How does one small binder grip a surface that is greasy in one place and acidic right beside it? Oily side chains suit the first part and positive charge the second, yet here a single loop must serve both. The target is a DUF86 domain-containing protein, and the sequence shown may be only one domain of it. The binder is a nanobody. Nothing here was tested at the bench: the structures and the effects on binding alike are a model's predictions, and whether any of these designs really binds is unknown.

Target sequence: MAKRILKFFISDILDAANKIENYVESIEDFDDFKNNEEKIDAIVRNFEIIGEAANNIPKEIKLKYPDINWRDMVTMRNILSHEYFQVALQVVWDTIKEDIPNIKLLMEHILKDLEDK

Starting binder sequence: QVQLVESGGGLVQAGGSLRLSCAASGSLAGLIEMGWYRQAPGKQRELVATIRVVMLIIYADSVKGRFTISRDNAKNTVYLQMNSLKPEDTAVYYCRHRLWEDGVKVDYWGQGTQVTVSS

Backbone model:
């Protein structure tokens, strides 16, 4: 995969992660989050963008960054099950608060590695 | 009500490899994290590796580069591939899953599997 195209996929993940953080910036807690259908829809769309971009990254590159759960990033939307919707939203909220900040830092690191070479 | 069963432990020579498996039964709705912990005699249980369901994997510094955590969603099984084993890796290895249940985080633990690395 050409280095330029790989940078686009990594940038897509970073941009989508930034959008997710922007969407929740004004949301105080989980109760506010779970009741904001429009923001939930936008956030889910950005998790799909992350998954699609991660799916296009070569295995050789993924092996260099073992702190990233590349495989499960592809399937994030599958967490939203209608049978356990409230629990699924708790998992999404937990991911936004616990995983997204670190994913942004890791994507920035990868972009620097690719640009420096 | 989640039950975890570890397998794959045993006796192995230093430098060797083992693959641990943790099969889960019951409802995994709300699953956020899976991990492996270990406890050597006379020591506290310590983190070996965790895999968050969505985005992050964490390894203890002492195993980074030698151990790999992975999962098979179809089998509800999490694995720990242990390579380049050292005598200091000798311990009982425990599987743990963390889930959201009824608005709180709940941990489930397996009963453990013994790993013994001889020099």
């Amino acid at each position: 995969m050409a280095k330029r195209i790989l940078k686009f996929f990594i940038s897509d993940i970073l941009d989508a992660a930034n959008k997710i953080e922007n969407y929740v910036e004004s949301i105080e807690d989980f109760d506010d989050f779970k009741n904001n259908e429009e923001k939930i829809d936008a956030i889910v769309r950005n998790f799909e963008i992350i998954g699609e971009a991660a799916n296009n990254i070569p295995k050789e590159i993924k092996l260099k960054y073992p702190d990233i759960n590349w495989r499960d990033m592809v399937t994030m939307r599958n967490i939203l099950s209608h049978e356990y919707f409230q629990v699924a939203l708790q998992v999404v909220w937990d991911t936004i608060k616990e995983d997204i900040p670190n994913i942004k830092l890791l994507m920035e690191h990868i972009l620097k590695d690719l640009e420096d070479k | 009500q989640v039950q975890l069963v570890e397998s794959g432990g045993g006796l192995v020579q230093a430098g060797g490899s083992l693959r641990l498996s943790c099969a889960a039964s019951g409802s995994l709705a709300g699953l956020i994290e899976m991990g492996w912990y270990r406890q050597a005699p006379g020591k506290q249980r310590e983190l070996v590796a965790t895999i968050r369901v969505v985005m992050l994997i964490i390894y203890a510094d002492s195993v980074k580069g030698r151990f790999t955590i992975s999962r098979d969603n179809a089998k509800n099984t999490v694995y720990l591939q242990m390579n380049s084993l050292k005598p200091e890796d000798t311990a009982v290895y425990y599987c743990r899953h963390r889930l959201w249940e009824d608005g709180v985080k709940v941990d489930y633990w397996g009963q453990g599997t013994q790993v013994t690395v001889s020099s």

Residues are numbered sequentially along each chain, not by an antibody scheme. On the target, F47, I50, M73, I100 and I103 form the greasy part, D94, E98 and D99 supply negative charge on a helix, and the loop from P66 to D72 lies alongside. In the starting model, the binder's second binding loop (CDR2) does most of the work. Its M55 sits in the greasy part, its R52 pairs with D94 and D99, and its I57 bonds backbone to backbone with target D67. Each mutant below changes the working design, which is the best one found so far.

### Mutant 1: V53->E

In CDR2, binder V53 lightly touches target N69, D72 and I79. Does V53->E weaken or strengthen binding to the target?

It weakens it, the model predicts, so the working design keeps V53. E53 still grazes N69 and D72 but no longer reaches I79, and neighboring M55 loses its backbone hydrogen bond to D99. A charged group is probably a poor replacement for a greasy one beside I79.

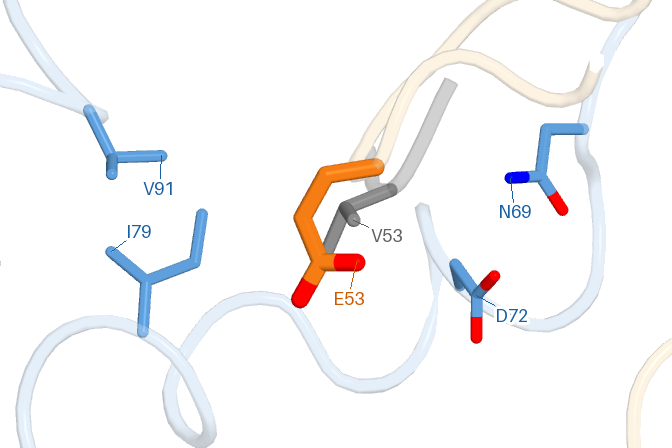
V53->E in close-up, with the old side chain in gray, the new one in orange, and target residues N69, D72, I79 and V91 in blue. In every panel, a dashed line is a polar contact in that particular model; a bond that most other predictions lack is treated as absent in the text.

### Mutant 2: I51->V with R52->M

Binder I51 rests against target N69. Its neighbor R52 forms salt bridges with D94 and D99, lies along E98, and bonds to N69 through its backbone. Would I51->V and R52->M together make the binder better?

Probably not; the pair is predicted to be far worse, and neither mutation is kept. The model finds no placement it trusts, so there are no new contacts to read. Methionine cannot pair with acids as arginine does, which may matter most, but this mutant cannot separate the two changes.

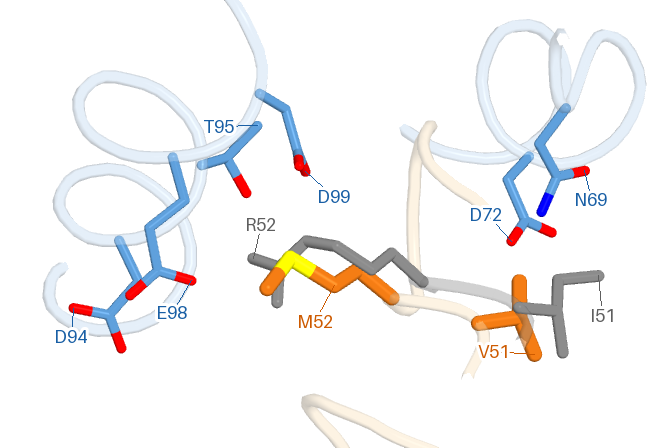
I51->V and R52->M in close-up, with target residues N69, D72, D94, T95, E98 and D99.

### Mutant 3: L56->N

Binder L56 nestles against target D99, N102 and I103. Does L56->N, which trades a greasy side chain for a polar one, sacrifice binding strength?

Yes, some strength is predicted to be lost, and L56 stays. N56 does find polar partners: its side chain hydrogen-bonds with D99, including that residue's backbone, and with N102, while still resting on I103. Meanwhile M55 loses its contact with T95 and its backbone bond to D99. The new hydrogen bonds probably don't repay the lost greasy contact.

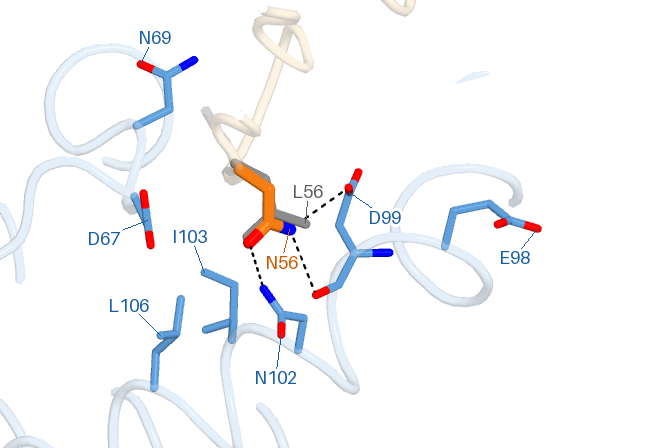
L56->N in close-up, with target residues D67, N69, E98, D99, N102, I103 and L106.

### Mutant 4: A29->F

In the first binding loop (CDR1), binder A29 sits against target Y84. Is the A29->F mutant worse at binding the target than the working design?

No, the model rates the two about equal, so the working design stays as it was. F29 leaves Y84 and only grazes V87, while V53 gains a backbone hydrogen bond to N69. The big ring seems to find little to hold at this edge of the site.

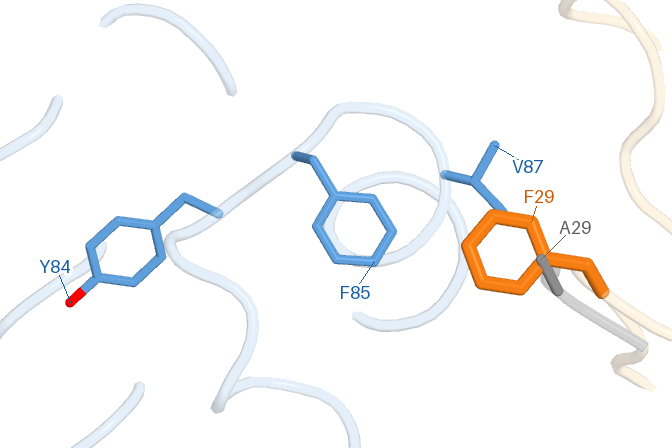
A29->F in close-up, with target residues Y84, F85 and V87.

### Mutant 5: I51->V with V53->Y

I51 rests on target N69, and V53 lightly touches N69, D72 and I79. Does the mutant carrying I51->V and V53->Y retain less affinity for the target than the working design?

Yes, it is predicted to retain far less, and both mutations are dropped. Again the model cannot settle on a trustworthy placement. Tyrosine's bulk may not fit where valine sat, but I51->V was also present in the failed second mutant and has not been tried alone, so the blame stays shared.

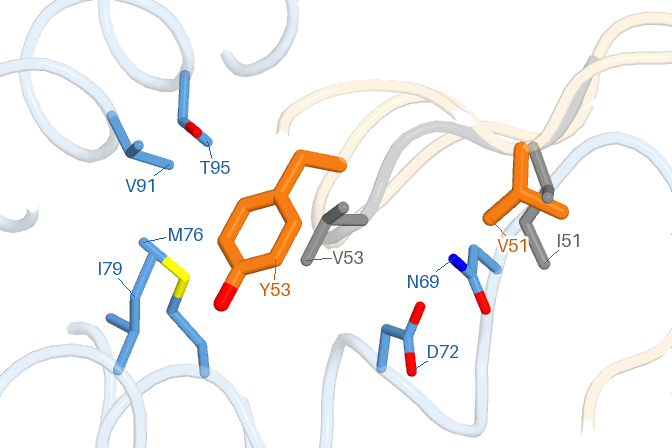
I51->V and V53->Y in close-up, with target residues N69, D72, M76, I79, V91 and T95.

### Mutant 6: V54->K with M55->L

Binder V54 bonds backbone to backbone with target M73 and rests on M76 and T95. M55 fills the greasy area between F47, I50, M73, I100 and I103, and also contacts T95 and D99. Do V54->K and M55->L together weaken or strengthen binding?

They weaken it, by the model's estimate, and neither is carried forward. K54 keeps the M73 bond and stretches along I79 and V91 as well. L55, however, no longer reaches F47 or I50 and loses the backbone bond to D99. Elsewhere, binder R71 comes close to the target's own R71, a like charge. Leucine's shorter reach may be part of the cost, though the pair hides each mutation's share.

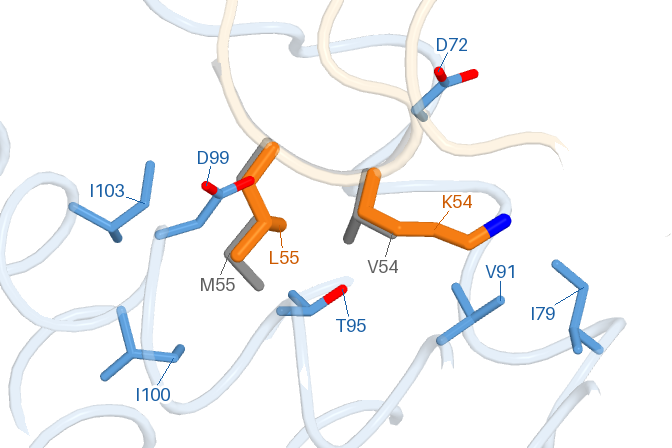
V54->K and M55->L in close-up, with target residues D72, I79, V91, T95, D99, I100 and I103.

### Mutant 7: M55->H

The same M55, deep in contact with F47, I50, M73, I100 and I103, is now changed alone. Would M55->H make the binder better?

Probably not; it looks far worse in the prediction, and M55 remains. The model offers no reliable placement, so the contacts of H55 are unknown. Histidine is polar and can carry a charge, which likely suits such a greasy surrounding badly.

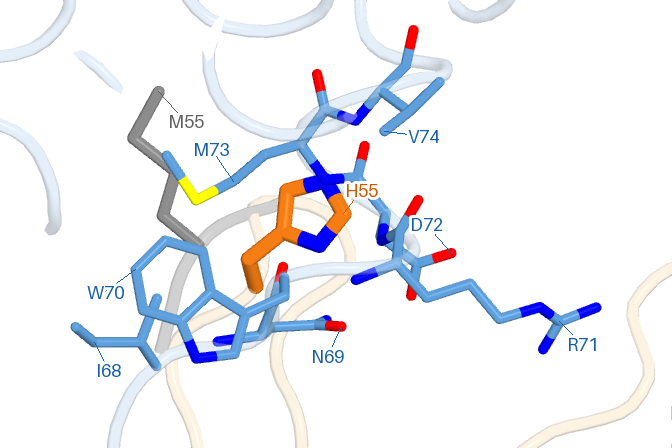
M55->H laid onto the earlier design's pose, with target residues I68, N69, W70, R71, D72, M73 and V74.

### Mutant 8: G30->D with Y59->T

Binder G30, in CDR1, grazes target V87 and V91. Y59, at the far end of CDR2, grazes P66 and D67. Do G30->D and Y59->T together sacrifice binding strength?

Yes, a great deal of it is predicted to go, and the working design keeps G30 and Y59. No dependable placement emerges, so nothing can be read from contacts. A negative charge facing two valines is an unpromising match, but the loss of the tyrosine could matter just as much.

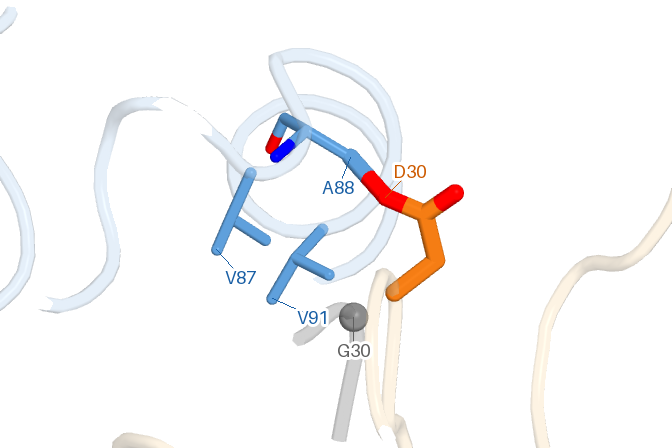
G30->D in close-up, with target residues V87, A88 and V91.

### Mutant 9: V53->I with M55->V

Here V53, lightly touching N69, D72 and I79, grows slightly, while M55, the residue in the greasy area, shrinks. Is this mutant worse at binding the target than the working design?

No, it is predicted to be about equivalent, and neither mutation is adopted. I53 adds a light touch on T95. V55 keeps its backbone pairing with N69 and its contacts with M73, D99 and I103, but gives up F47, I50, T95 and I100. Around them, some contacts appear and others vanish. Both positions stay greasy, which may be why little changes overall.

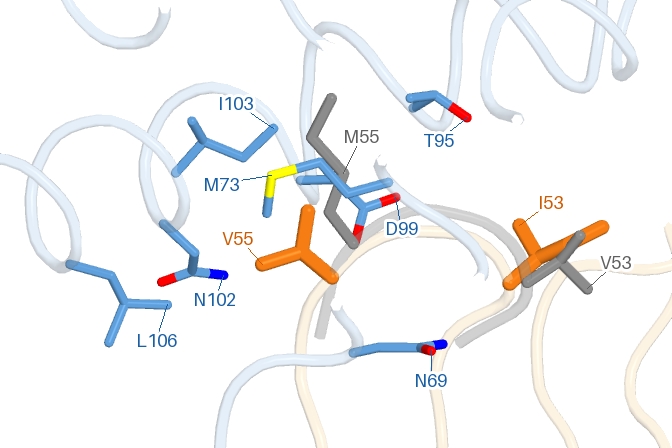
V53->I and M55->V in close-up, with target residues N69, M73, T95, D99, N102, I103 and L106.

### Mutant 10: G30->S with V54->I

G30 grazes target V87 and V91, and V54 pairs with the M73 backbone while resting on M76 and T95. Does the mutant with G30->S and V54->I retain less affinity than the working design?

Yes, it is predicted to retain far less, so both original residues stay. The contacts do not explain this. S30 touches the same two valines, and I54 keeps its old contacts and adds I79 and V91. The one loss noted is the M55 backbone bond to D99, which seems small beside so large a drop.

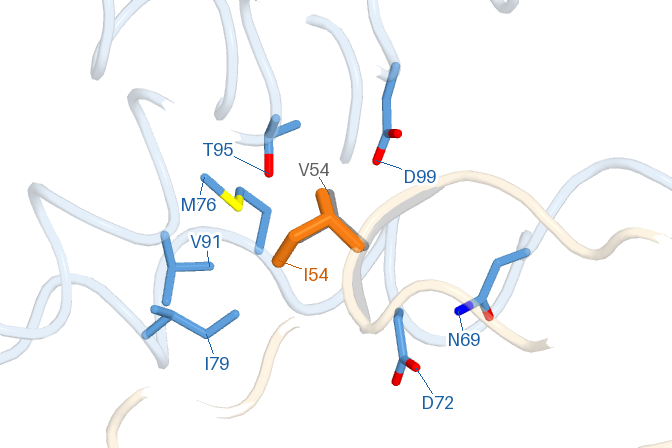
V54->I in close-up, with target residues N69, D72, M76, I79, V91, T95 and D99.

### Mutant 11: R52->Y with L56->R

R52 makes salt bridges with target D94 and D99, while L56 lies against D99, N102 and I103. Do R52->Y and L56->R, which remove one arginine and add another nearby, weaken or strengthen binding?

They weaken it severely, according to the model, and both are rejected. It cannot place this mutant with confidence. A positive charge at 56 apparently does not make up for losing the one at 52, though the pair leaves each mutation's effect unresolved.

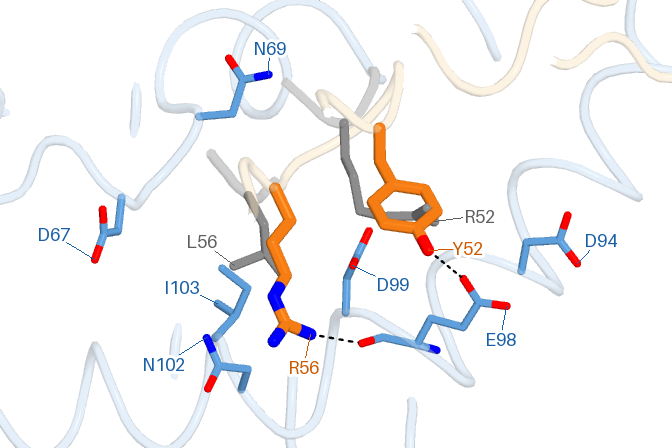
R52->Y and L56->R in close-up, with target residues D67, N69, D94, E98, D99, N102 and I103.

### Mutant 12: V53->A

V53 returns to its light touch on N69, D72 and I79. Would trimming it, V53->A, make the binder better?

Probably not; it is predicted to be worse, and V53 stays. A53 still grazes N69 and D72 but falls short of I79. M55 loses its backbone bond to D99, and I57 loses its side contact with D67. Alanine is probably too small to supply the greasy contact valine gives.

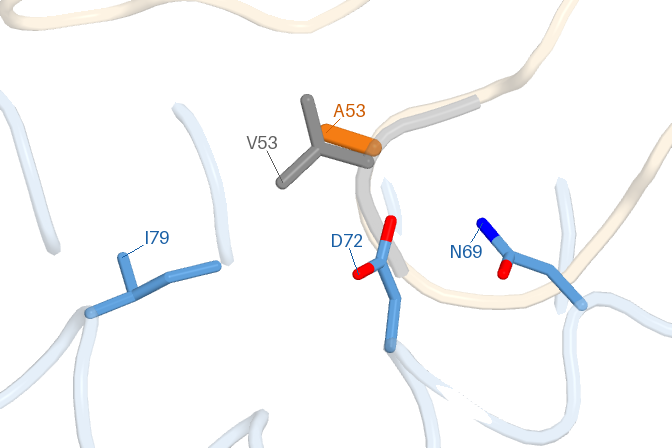
V53->A in close-up, with target residues N69, D72 and I79.

### Mutant 13: R52->F

Now R52, partner of D94 and D99, is changed with nothing else. Does R52->F sacrifice binding strength?

Yes, a large share of it in the prediction, so the arginine is kept. No credible placement results. Because this mutation stands alone, the loss belongs to position 52: an aromatic ring has no charge with which to answer the target's acids.

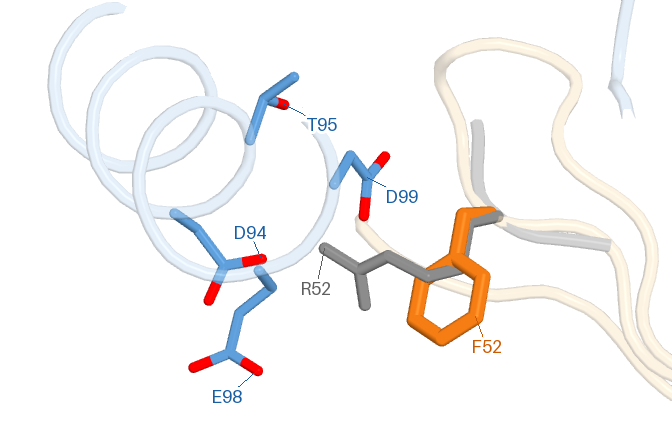
R52->F laid onto the earlier design's pose, with target residues D94, T95, E98 and D99.

### Mutant 14: M55->F

M55 touches F47, I50, M73, T95, D99, I100 and I103, and its backbone bonds to N69 and D99. Is the M55->F mutant worse at binding the target than the working design?

No, it is predicted to be better, and F55 enters the working design. The ring keeps every one of those side-chain contacts and the N69 pairing. It gives up the backbone bond to D99, and L56 loses its contact with I103. A broad aromatic face likely suits this greasy surrounding.

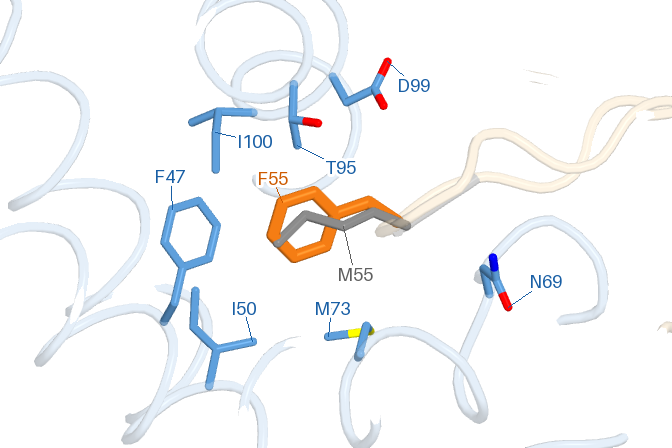
M55->F in close-up, with target residues F47, I50, N69, M73, T95, D99 and I100.

### Mutant 15: V53->K

With F55 in place, V53 lightly touches target N69, D72 and V91. Does the V53->K mutant retain less affinity than the working design?

Yes, it is expected to retain less, and V53 stays. K53 keeps only a backbone hydrogen bond to N69, and its charge forms no salt bridge with nearby D72. As with glutamate earlier, a charged side chain seems a poor exchange for a greasy one here.

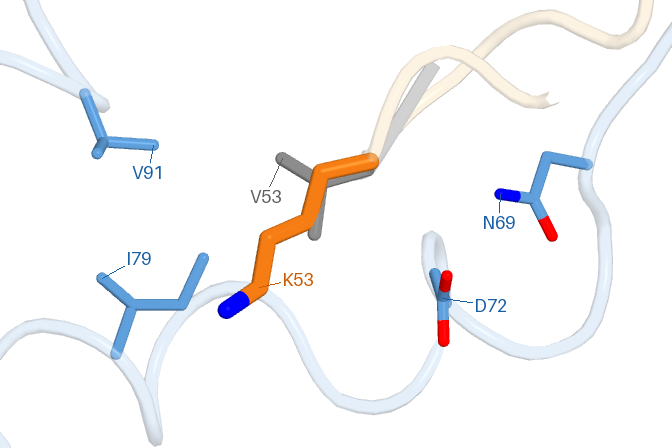
V53->K in close-up, with target residues N69, D72, I79 and V91.

### Mutant 16: I32->V with V53->I

Binder I32, in CDR1, rests on target V91, and V53 lightly touches N69, D72 and V91. Do I32->V and V53->I together weaken or strengthen binding?

They strengthen it, the model predicts, and both join F55 in the working design. V32 contacts D94 as well as V91. I53 lightly reaches T75, I79 and T95 besides its old neighbors, and binder W100 gains a hydrogen bond to D94. The larger greasy side chain at 53 may help, but the pair does not show which mutation earns the gain.

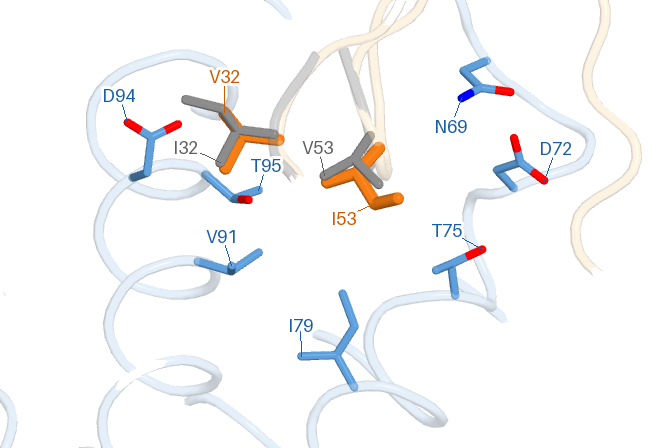
I32->V and V53->I in close-up, with target residues N69, D72, T75, I79, V91, D94 and T95.

### Mutant 17: F55->M

F55 lies among F47, I50, M73, I100 and I103. Would F55->M, restoring the original residue in the improved background, make the binder better?

Probably not; it looks worse in the prediction, and F55 holds its place. Yet M55 touches the same target residues and regains the backbone bond to D99, R52 regains E98, and I53 gains a backbone bond to N69. The contact pattern alone would not foretell a loss; the aromatic ring itself is probably what is missed.

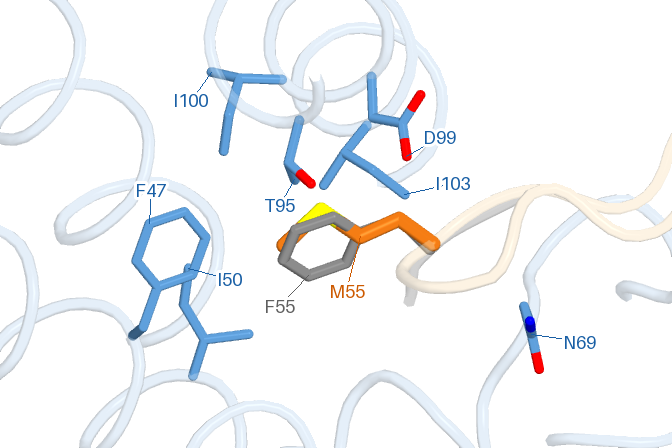
F55->M in close-up, with target residues F47, I50, N69, T95, D99, I100 and I103.

### Mutant 18: L31->Y with V54->A

Binder L31 grazes target V91, and V54 rests on M73, M76 and T95. Do L31->Y and V54->A together sacrifice binding strength?

Yes, heavily, by the model's reckoning, and neither is kept. Y31 grazes D72 as well as V91. A54 holds M76 and pairs with the M73 backbone but loses T95. F55 drops I50, and W100 trades its hydrogen bond to D94 for contact with V91. Alanine's small size may leave the greasy side thinly covered, though L31->Y could share the blame.

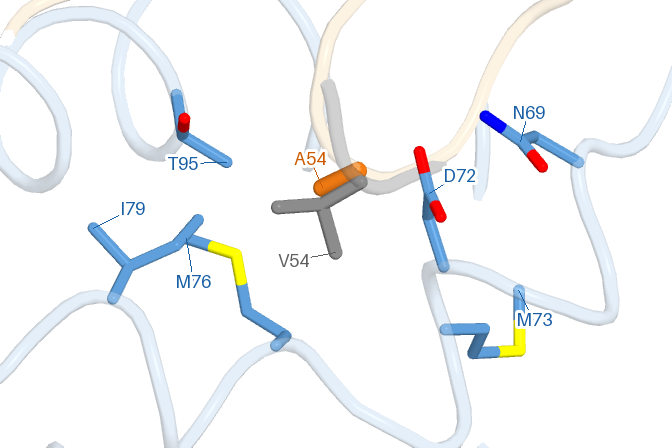
V54->A in close-up, with target residues N69, D72, M73, M76, I79 and T95.

### What this target wants from a binder

The best design overall is the starting one with I32->V, V53->I and M55->F. It is predicted to bind far better than the start, though the model is only moderately confident of its interface.

Final binder sequence: QVQLVESGGGLVQAGGSLRLSCAASGSLAGLVEMGWYRQAPGKQRELVATIRIVFLIIYADSVKGRFTISRDNAKNTVYLQMNSLKPEDTAVYYCRHRLWEDGVKVDYWGQGTQVTVSS

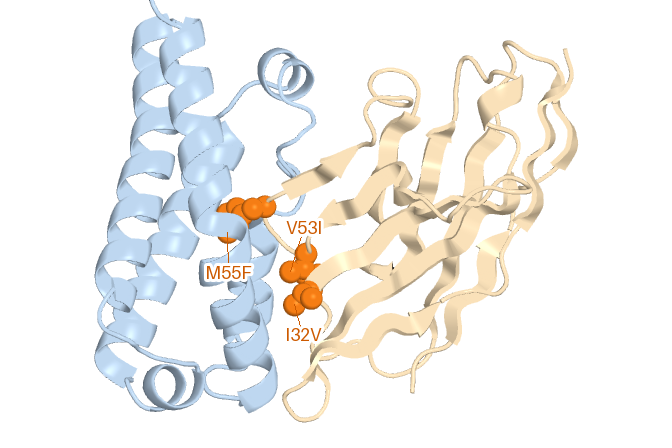
The whole final complex, with the target in pale blue, the binder in pale orange, and the side chains that differ from the start as orange spheres.

The predictions favor a CDR2 that is greasy at its center with one well-placed positive charge. Position 55 faces F47, I50, M73, I100 and I103 and favors phenylalanine; methionine is weaker in both backgrounds, and histidine is far worse. Position 52 favors arginine, which answers D94 and D99. Phenylalanine alone is ruinous there, and the mutants with methionine or tyrosine fail too, though each carries a second mutation.

Position 53 favors a mid-sized greasy side chain. Glutamate, lysine and alanine all lose, while isoleucine appears in one gain and one tie, each time with a partner. Position 56 favors leucine over asparagine, and arginine there is seen only in a failed pair. At 54, valine is the safest choice, since lysine, isoleucine and alanine all appear in losing pairs, but none is tested alone. The same doubt covers changes at 30, 31, 51 and 59, and the benefit of valine at 32. Position 29 seems tolerant, at least of phenylalanine.

What to avoid, then, is charge at 53, a polar residue at 55 or 56, and the loss of arginine at 52. One caution concerns reading contacts: the backbone bond from position 55 to D99 disappears in several weaker mutants, but also in the stronger M55->F, so it is a poor guide by itself.